Designing a minibinder against an Mce-associated membrane protein

The target was an Mce-associated membrane protein from Nocardiaceae, possibly a single domain of it. Its site was a surface of helices, strands and loops, with both hydrophobic and charged side chains. All structures and binding outcomes here came from computation, and none was measured in an assay.

Target sequence: MAAGVLGVKAFSDWQTTEAAAARDVAILDAAAQMATNLVSLGHQSVDEDLEKISDGTTGPIHDQLSASVLGFVDVLNEGQVESTGEVKSAGIVDSTDDHATVLAAVTSTVKNTEAPDGEIRVYRMKMTLDLVEGRWLVSNVEFVA

Starting binder, 83 residues: MSRKRYPMTPIRRGLLRFVRNYLREHGGEMSEEEREILREAIRMLEDPYASPREIKRALREAVERGVINLAPSRAIFEIALPN

This is the structural model for those sequences.
């Protein structure tokens, strides 16, 4: 009796710990992918790049992206902009079963007609994410100092 | 000491076109104060004495004030103009 009860509790505790860790991984992966995508834009891949951003979003920013993407093409084309992002660190500020806030530090290497040799840019982003039909999607992005 | 002049680069021209189009397409949904924030950004983009850094700050403000409310726009302004 007692050994069976302790075994069930130990297994349940292990499952709870593994579920929370899996949730954290999913949140951080979604946030890191979005942080990378937001600063990884190329003038020859604009439509694909913006689609990646849109596919990772939910709520009002998702709707707005679907309606207003064409103006960005001109900016990227005029400058022959190429930017490749890399997340340096990310951390969960808080989370629930279906909502999370993540801070991320991101760099990009940016090349354009005014900086053909490339420049390093540093960004900090605060993102909120919601769980929607099994996927963590970004509902807000704020660039912070 | 003469004031430094900044050329109308291709990127700057593209940003000017973007902000003008955004104001045209969304201006009816804005308050007069919000429209004036965009008009000031346009004037700065047209001004040969406005530095890229000053222009970038004006565009950041438009995003932070919610006047330009598109998630990738802040990133595009950050990567299009020098620090």
């Amino acid at each position: 009796m007692a050994a069976g009860v302790l075994g069930v509790k130990a297994f349940s505790d292990w499952q709870t710990t593994e579920a929370a860790a899996a949730r954290d991984v999913a949140i951080l992966d979604a946030a890191a992918q979005m942080a990378t995508n937001l600063v990884s834009l190329g003038h020859q891949s604009v439509d694909e790049d913006l689609e990646k951003i849109s596919d990772g979003t939910t709520g009002p920013i998702h709707d707005q992206l679907s309606a207003s993407v064409l103006g960005f093409v001109d900016v990227l084309n005029e400058g022959q902009v190429e930017s490749t992002g890399e997340v340096k660190s990310a951390g969960i500020v808080d989370s629930t079963d279906d909502h999370a806030t993540v801070l991320a530090a991101v760099t990009s290497t940016v090349k354009n007609t005014e900086a053909p040799d490339g420049e390093i840019r540093v960004y900090r982003m605060k993102m909120t994410l919601d769980l929607v039909e099994g996927r963590w999607l970004v509902s807000n992005v704020e660039f912070v100092a | 000491m003469s004031r430094k002049r900044y050329p109308m680069t291709p990127i700057r021209r593209g940003l000017l076109r973007f902000v003008r189009n955004y104001l045209r397409e969304h201006g009816g949904e804005m308050s007069e104060e919000e429209r004036e924030i965009l008009r000031e950004a346009i004037r700065m983009l047209e001004d040969p004495y406005a530095s890229p850094r000053e222009i970038k700050r004006a565009l950041r403000e438009a995003v932070e004030r919610g006047v330009i409310n598109l998630a990738p726009s802040r990133a595009i302004f950050e990567i299009a103009l020098p620090n």

The binder met the site mainly through helices 1 and 4. Each variant was built on the baseline, the best design up to that point, and compared with it.

1. L15K+L81A was evaluated for predicted binding, and the call was strongly unfavorable. Binder Leu15 had packed against target Val75, and the backbone of binder Leu81 had hydrogen-bonded to target Arg121. The variant could not be placed reliably on the target. A charge at a hydrophobic contact may have been costly, but the two edits were not separated.

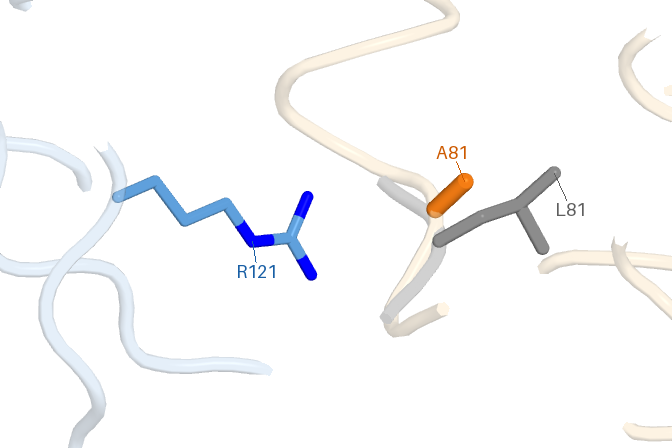
L81A beside target Arg121, with the old side chain gray, the new one orange and the target blue. Dashes in these pictures mark polar contacts in a single prediction; the text goes by what most predictions agree on, which may be fewer bonds.

2. Once L81E was made, the predicted interaction was undermined, and the binding position became uncertain. Glutamate might seem a natural partner for target Arg121, but the original hydrogen bond came from the binder's backbone. That contact did not explain why the side chain mattered.

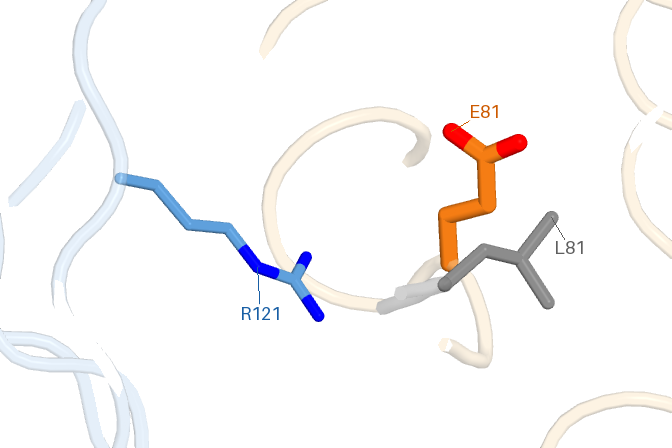
L81E beside target Arg121.

3. In the I11L+I76M+P82K variant, predicted recognition was poorer than in the baseline. Binder Ile11 had rested on target Gly79, Asn112 and Glu114, and binder Ile76 on target Leu41, Phe72 and Val75, while binder Pro82 made little contact. No dependable complex emerged. The branched shape of either isoleucine may have mattered, although no edit was isolated.

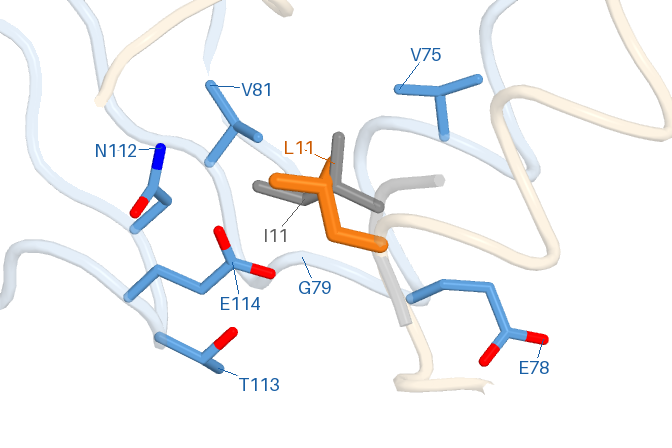
I11L near target Gly79, Asn112 and Glu114.

4. Grafting I79K onto the baseline greatly loosened its predicted grip, leaving no trustworthy binding arrangement. Binder Ile79, in helix 4, had packed against target Leu41, Ser83 and Val110. This largely nonpolar patch probably could not repay the cost of stripping water from a charged lysine.

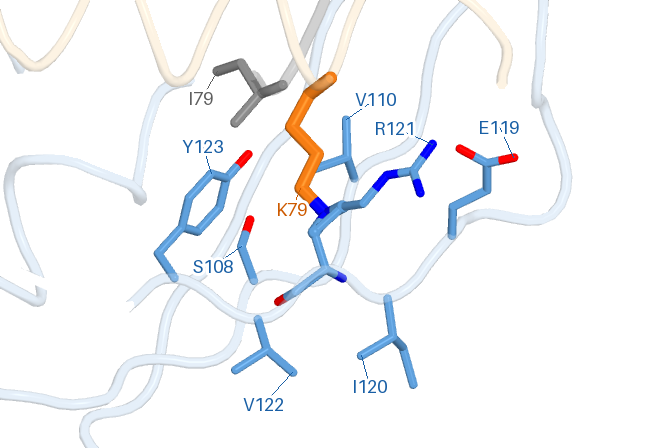
I79K near target Val110, Arg121 and Tyr123.

5. The R74Q+L81Q+P82E edits severely compromised predicted affinity. They replaced binder Arg74, which lay against target Phe143, and two residues of the tail near target Arg121. The variant's placement was too uncertain to read new contacts or single out a cause.

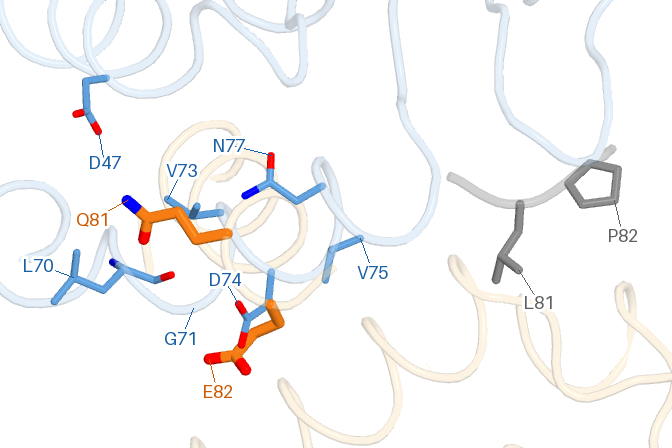
L81Q and P82E near target Leu70, Asp74 and Asn77, with the variant laid onto the earlier design's pose.

6. P72L outperformed the baseline in the predictions and was carried forward. At the start of helix 4, binder Leu72 met the same target residues as the proline: Leu50, Leu65 and Phe72. Binder Ile76 gained a contact with target Leu76, while binder Ala75 eased off target Leu38. The larger, more flexible leucine probably filled this hydrophobic pocket better.

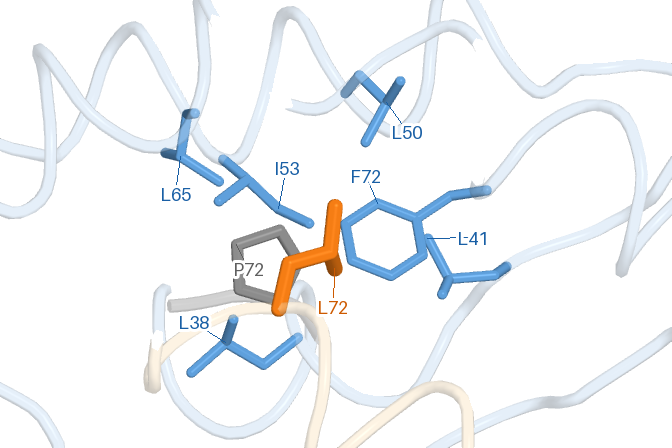
P72L among target Leu50, Leu65 and Phe72.

7. L72Q was assessed for predicted binding, and the call was unfavorable. Binder Gln72 kept the contact with target Leu65 but lost target Leu50 and Phe72. Glutamine is close to leucine in size, so the likely problem was a polar amide in a nonpolar pocket.

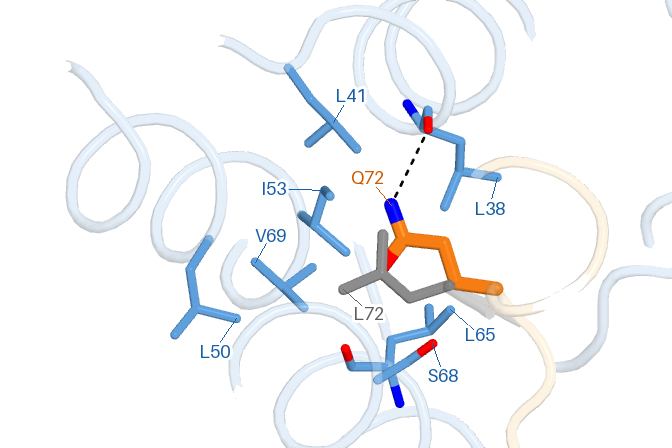
L72Q among target Leu50, Ile53 and Leu65.

8. With A71V+L72P+N83D in place, the modelled interaction was undermined. Binder Val71 added target Leu38 and Val141 to the alanine's contact with Ile61. The restored proline touched leucine's partners plus target Ile53, and binder Asp83 had no lasting contact. Reversing the helpful P72L edit was a plausible cause, despite the wider packing.

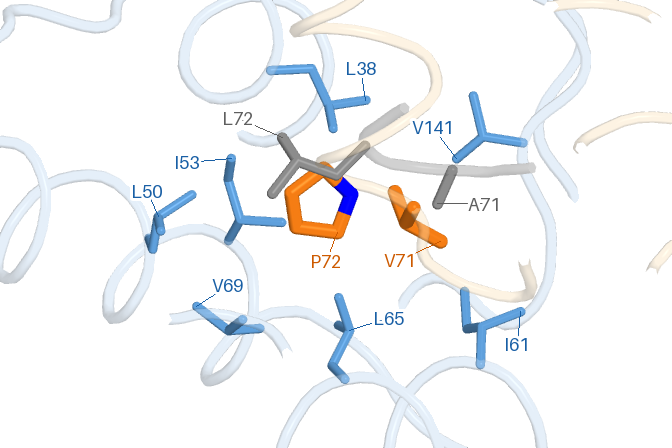
L72P and A71V near target Leu38, Leu50, Ile61 and Leu65.

9. The I79N variant was predicted to recognize the target less well than the baseline. Binder Asn79 retained target Val81, Val110 and a backbone hydrogen bond to Asn112. It gained a hydrogen bond to target Tyr123 but lost packing on Leu41 and Ser83. As with lysine, a polar group apparently could not replace isoleucine's hydrophobic bulk.

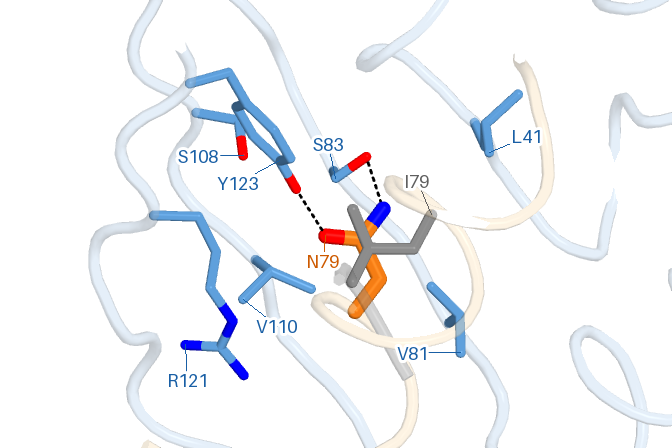
I79N among target Leu41, Val81, Val110 and Tyr123.

10. Adding A75L left the predicted grip about the same, and the edit was not kept. Binder Ala75 had only grazed the target, whereas leucine packed against target Leu38, Tyr123 and Phe143. However, binder Ile76 lost target Leu41, and binder Ile79 lost target Ser83. These losses along helix 4 may have cancelled the gain.

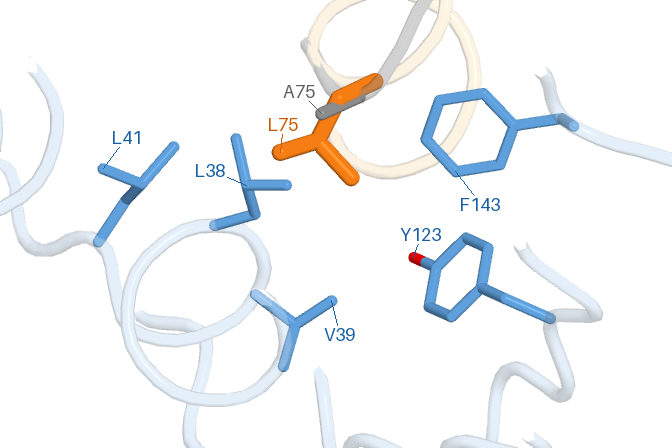
A75L among target Leu38, Tyr123 and Phe143.

11. The P10K+F18Y+L81I edits compromised predicted affinity. Each new binder residue kept its predecessor's partners: Lys10 met target Glu78, Tyr18 met target Gly71 and Phe72, and the Ile81 backbone bonded to target Arg121. Binder Ile76, however, slipped off target Val75 and Leu76. That loss may have mattered, but could not be traced to one edit.

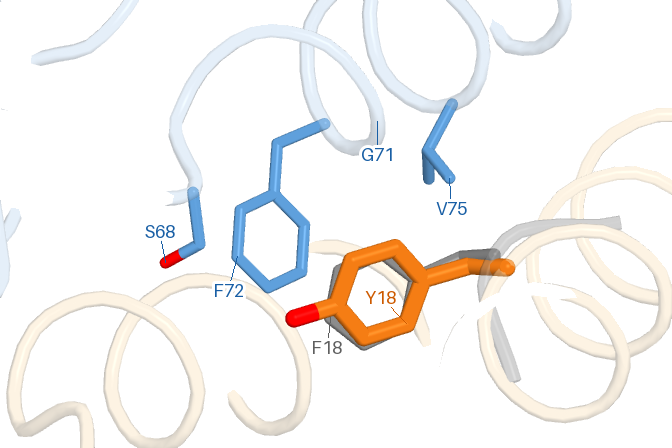
F18Y beside target Gly71 and Phe72.

12. G14A was predicted to outperform the baseline and replaced it. In helix 1, binder Gly14 had hardly reached target Asp74, Val75 and Glu78, and alanine packed against all three. The methyl group probably filled a small gap and may also have steadied the helix. The gain came even though binder Arg17 lost its salt bridge to target Glu78.

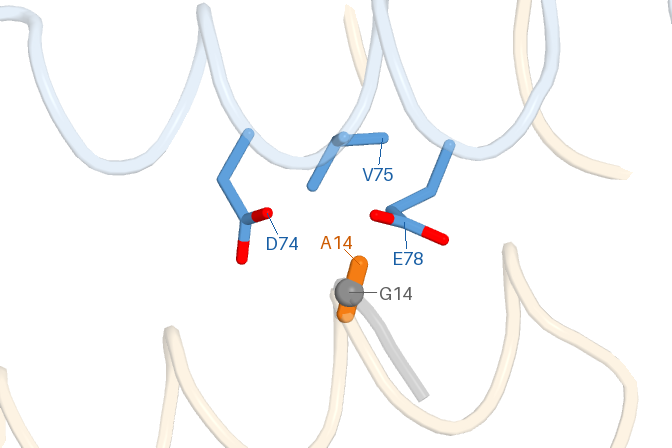
G14A against target Asp74, Val75 and Glu78.

13. For T9H+R17F, the call on predicted binding was strongly unfavorable. Binder His9 still touched target Glu114 but lacked the threonine's hydrogen bond. Binder Phe17 could not reproduce the arginine's salt bridge to target Asp74 and found no stable partner. Both acidic groups thus lost a polar partner, a likely cost that could not be divided between the edits.

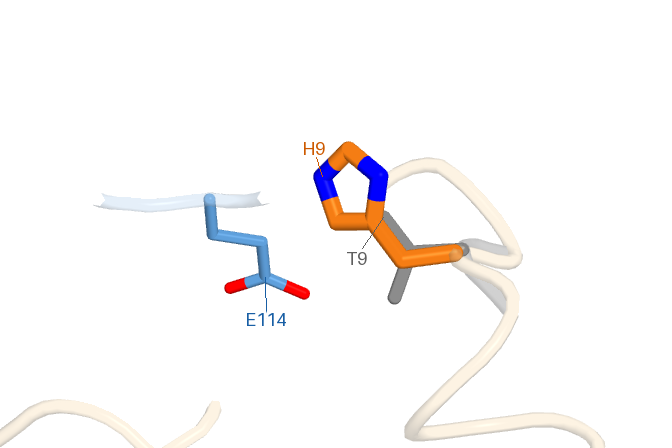
T9H beside target Glu114.

14. Once L70S+A75S was made, the predicted interaction was strengthened, and both edits entered the baseline. In the loop before helix 4, binder Ser70 gave up most of the leucine's packing on target Gln64 and Phe72. Binder Ser75 formed a hydrogen bond to the backbone of target Leu38. A small hydroxyl-bearing side chain may have suited that spot better than the bulk of leucine, although neither serine was tried alone.

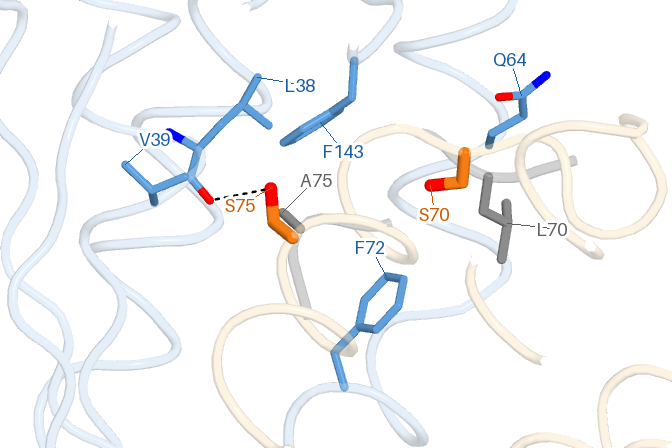
L70S and A75S near target Leu38, Gln64 and Phe72.

15. In the L72S variant, predicted recognition was poorer than in the baseline. Binder Ser72 still touched target Phe72, but lost Leu50 and Leu65 and hydrogen-bonded to target Asp63 instead. Binder Arg74 also gained hydrogen bonds. These new polar contacts apparently did not make up for an underfilled hydrophobic pocket.

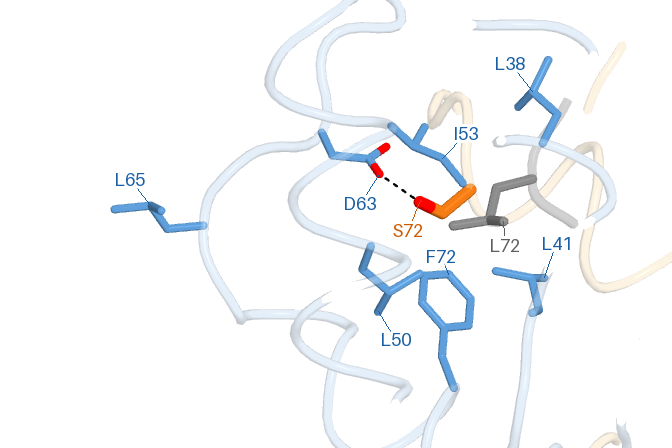
L72S near target Leu50, Asp63, Leu65 and Phe72.

16. Grafting A71V onto the baseline left its predicted grip essentially unchanged, so alanine stayed. Binder Val71 added target Leu38 and Ile61 to the existing contact with Val141, while binder Phe18 and Ser73 lost target Phe72, perhaps offsetting the gain. This suggested that valine had not caused the decline in variant 8.

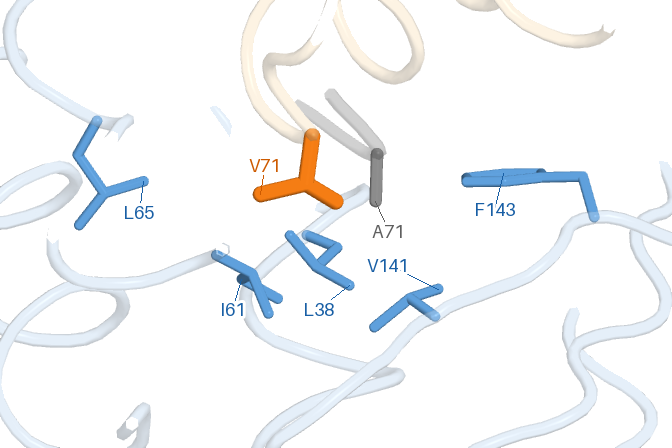
A71V among target Leu38, Ile61 and Val141.

17. The R65Q+N69Q+A80V edits boosted predicted affinity and were carried forward. Binder position 65, in helix 3, had no persistent target contact before or after. Binder Gln69 both packed against and hydrogen-bonded to target Gln64, where asparagine had offered a backbone bond. Binder Val80 packed on target Val75, though the alanine's backbone bond to target Asn112 was lost. Either new packing contact could have helped.

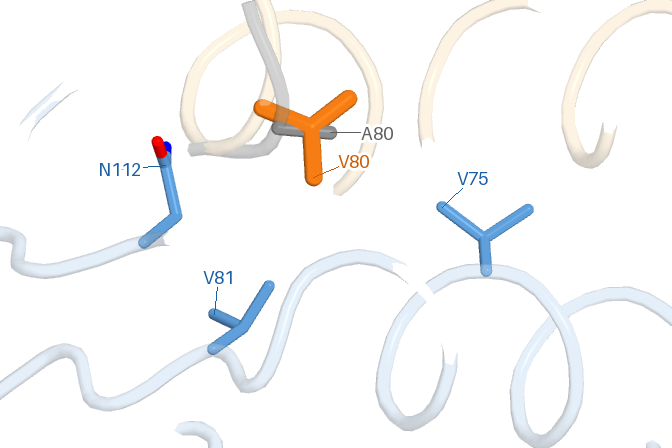
A80V near target Val75, Val81 and Asn112.

18. E78Y+I79T was predicted to underperform the baseline. Binder Tyr78 kept the backbone bond to target Arg121 and the packing on Tyr123, but lost Phe143. Binder Thr79 touched target Val81 and still bonded to Asn112, but lost Val39, Leu41, Ser83 and Val110. This fitted the earlier need for hydrophobic bulk at position 79, though tyrosine may have shared the blame.

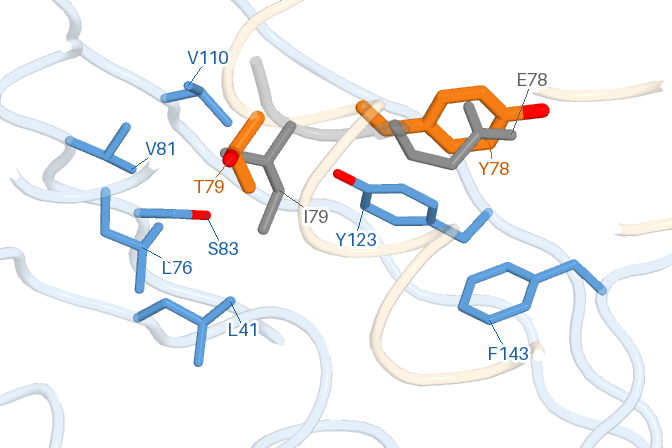
I79T and E78Y near target Leu41, Val110, Tyr123 and Phe143.

19. R74E was evaluated for predicted binding, and the call was unfavorable. Binder Glu74 lay against target Phe143 as arginine had, while binder Ile79 lost its backbone bond to target Asn112. Arginine's positive charge may have better suited the aromatic ring and nearby target Glu142, but the contacts did not establish this.

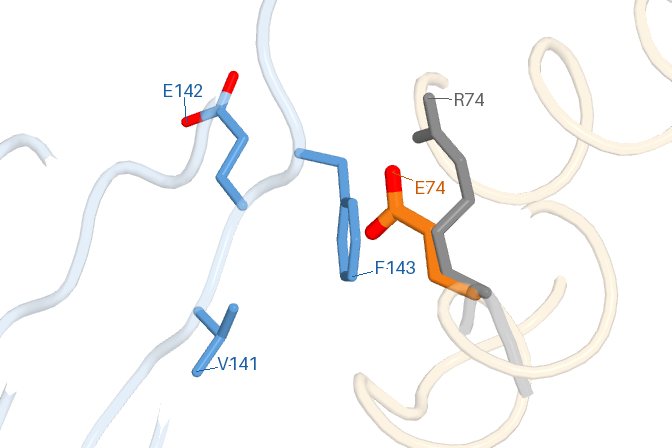
R74E near target Val141, Glu142 and Phe143.

The best design overall was variant 17, carrying G14A+R65Q+N69Q+L70S+P72L+A75S+A80V. It was predicted to bind far better than the starting binder, and its interface was modelled with confidence.

Final binder: MSRKRYPMTPIRRALLRFVRNYLREHGGEMSEEEREILREAIRMLEDPYASPREIKRALREAVEQGVIQSALSRSIFEIVLPN

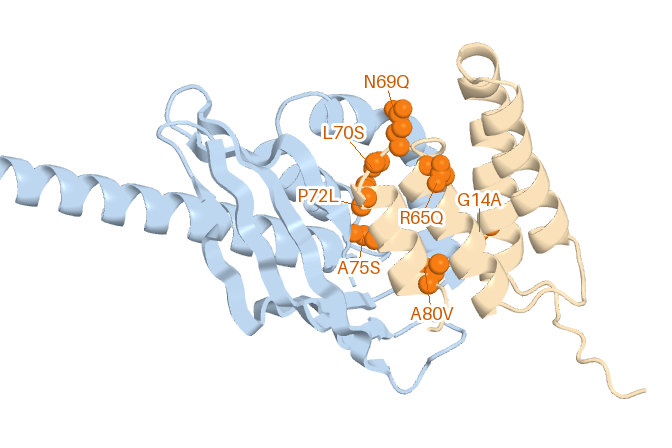
The final complex, with the target pale blue, the binder pale orange and side chains that differ from the start as orange spheres.

The predictions favored two hydrophobic anchors on binder helix 4: leucine at 72, against target Leu41, Leu50, Leu65 and Phe72, and isoleucine at 79, against target Val39, Leu41, Ser83 and Val110. On helix 1 they favored a small alanine at 14, against target Asp74, Val75 and Glu78. Binder Ile11, Leu15, Phe18 and Ile76 supplied further nonpolar packing, though none was tested alone.

Around this core, the predictions favored keeping binder Arg74 against target Phe143 and binder Leu81 near target Arg121. Evidence from combined edits also supported binder Thr9 with target Glu114, binder Arg17 with target Asp74, and the adopted Gln69, Ser70, Ser75 and Val80.

The predictions argued against polar or charged side chains at either anchor, even ones that made new hydrogen bonds, and against glutamate at binder positions 74 and 81. Extra hydrophobic bulk at binder positions 71 and 75 brought new contacts but no clear predicted benefit.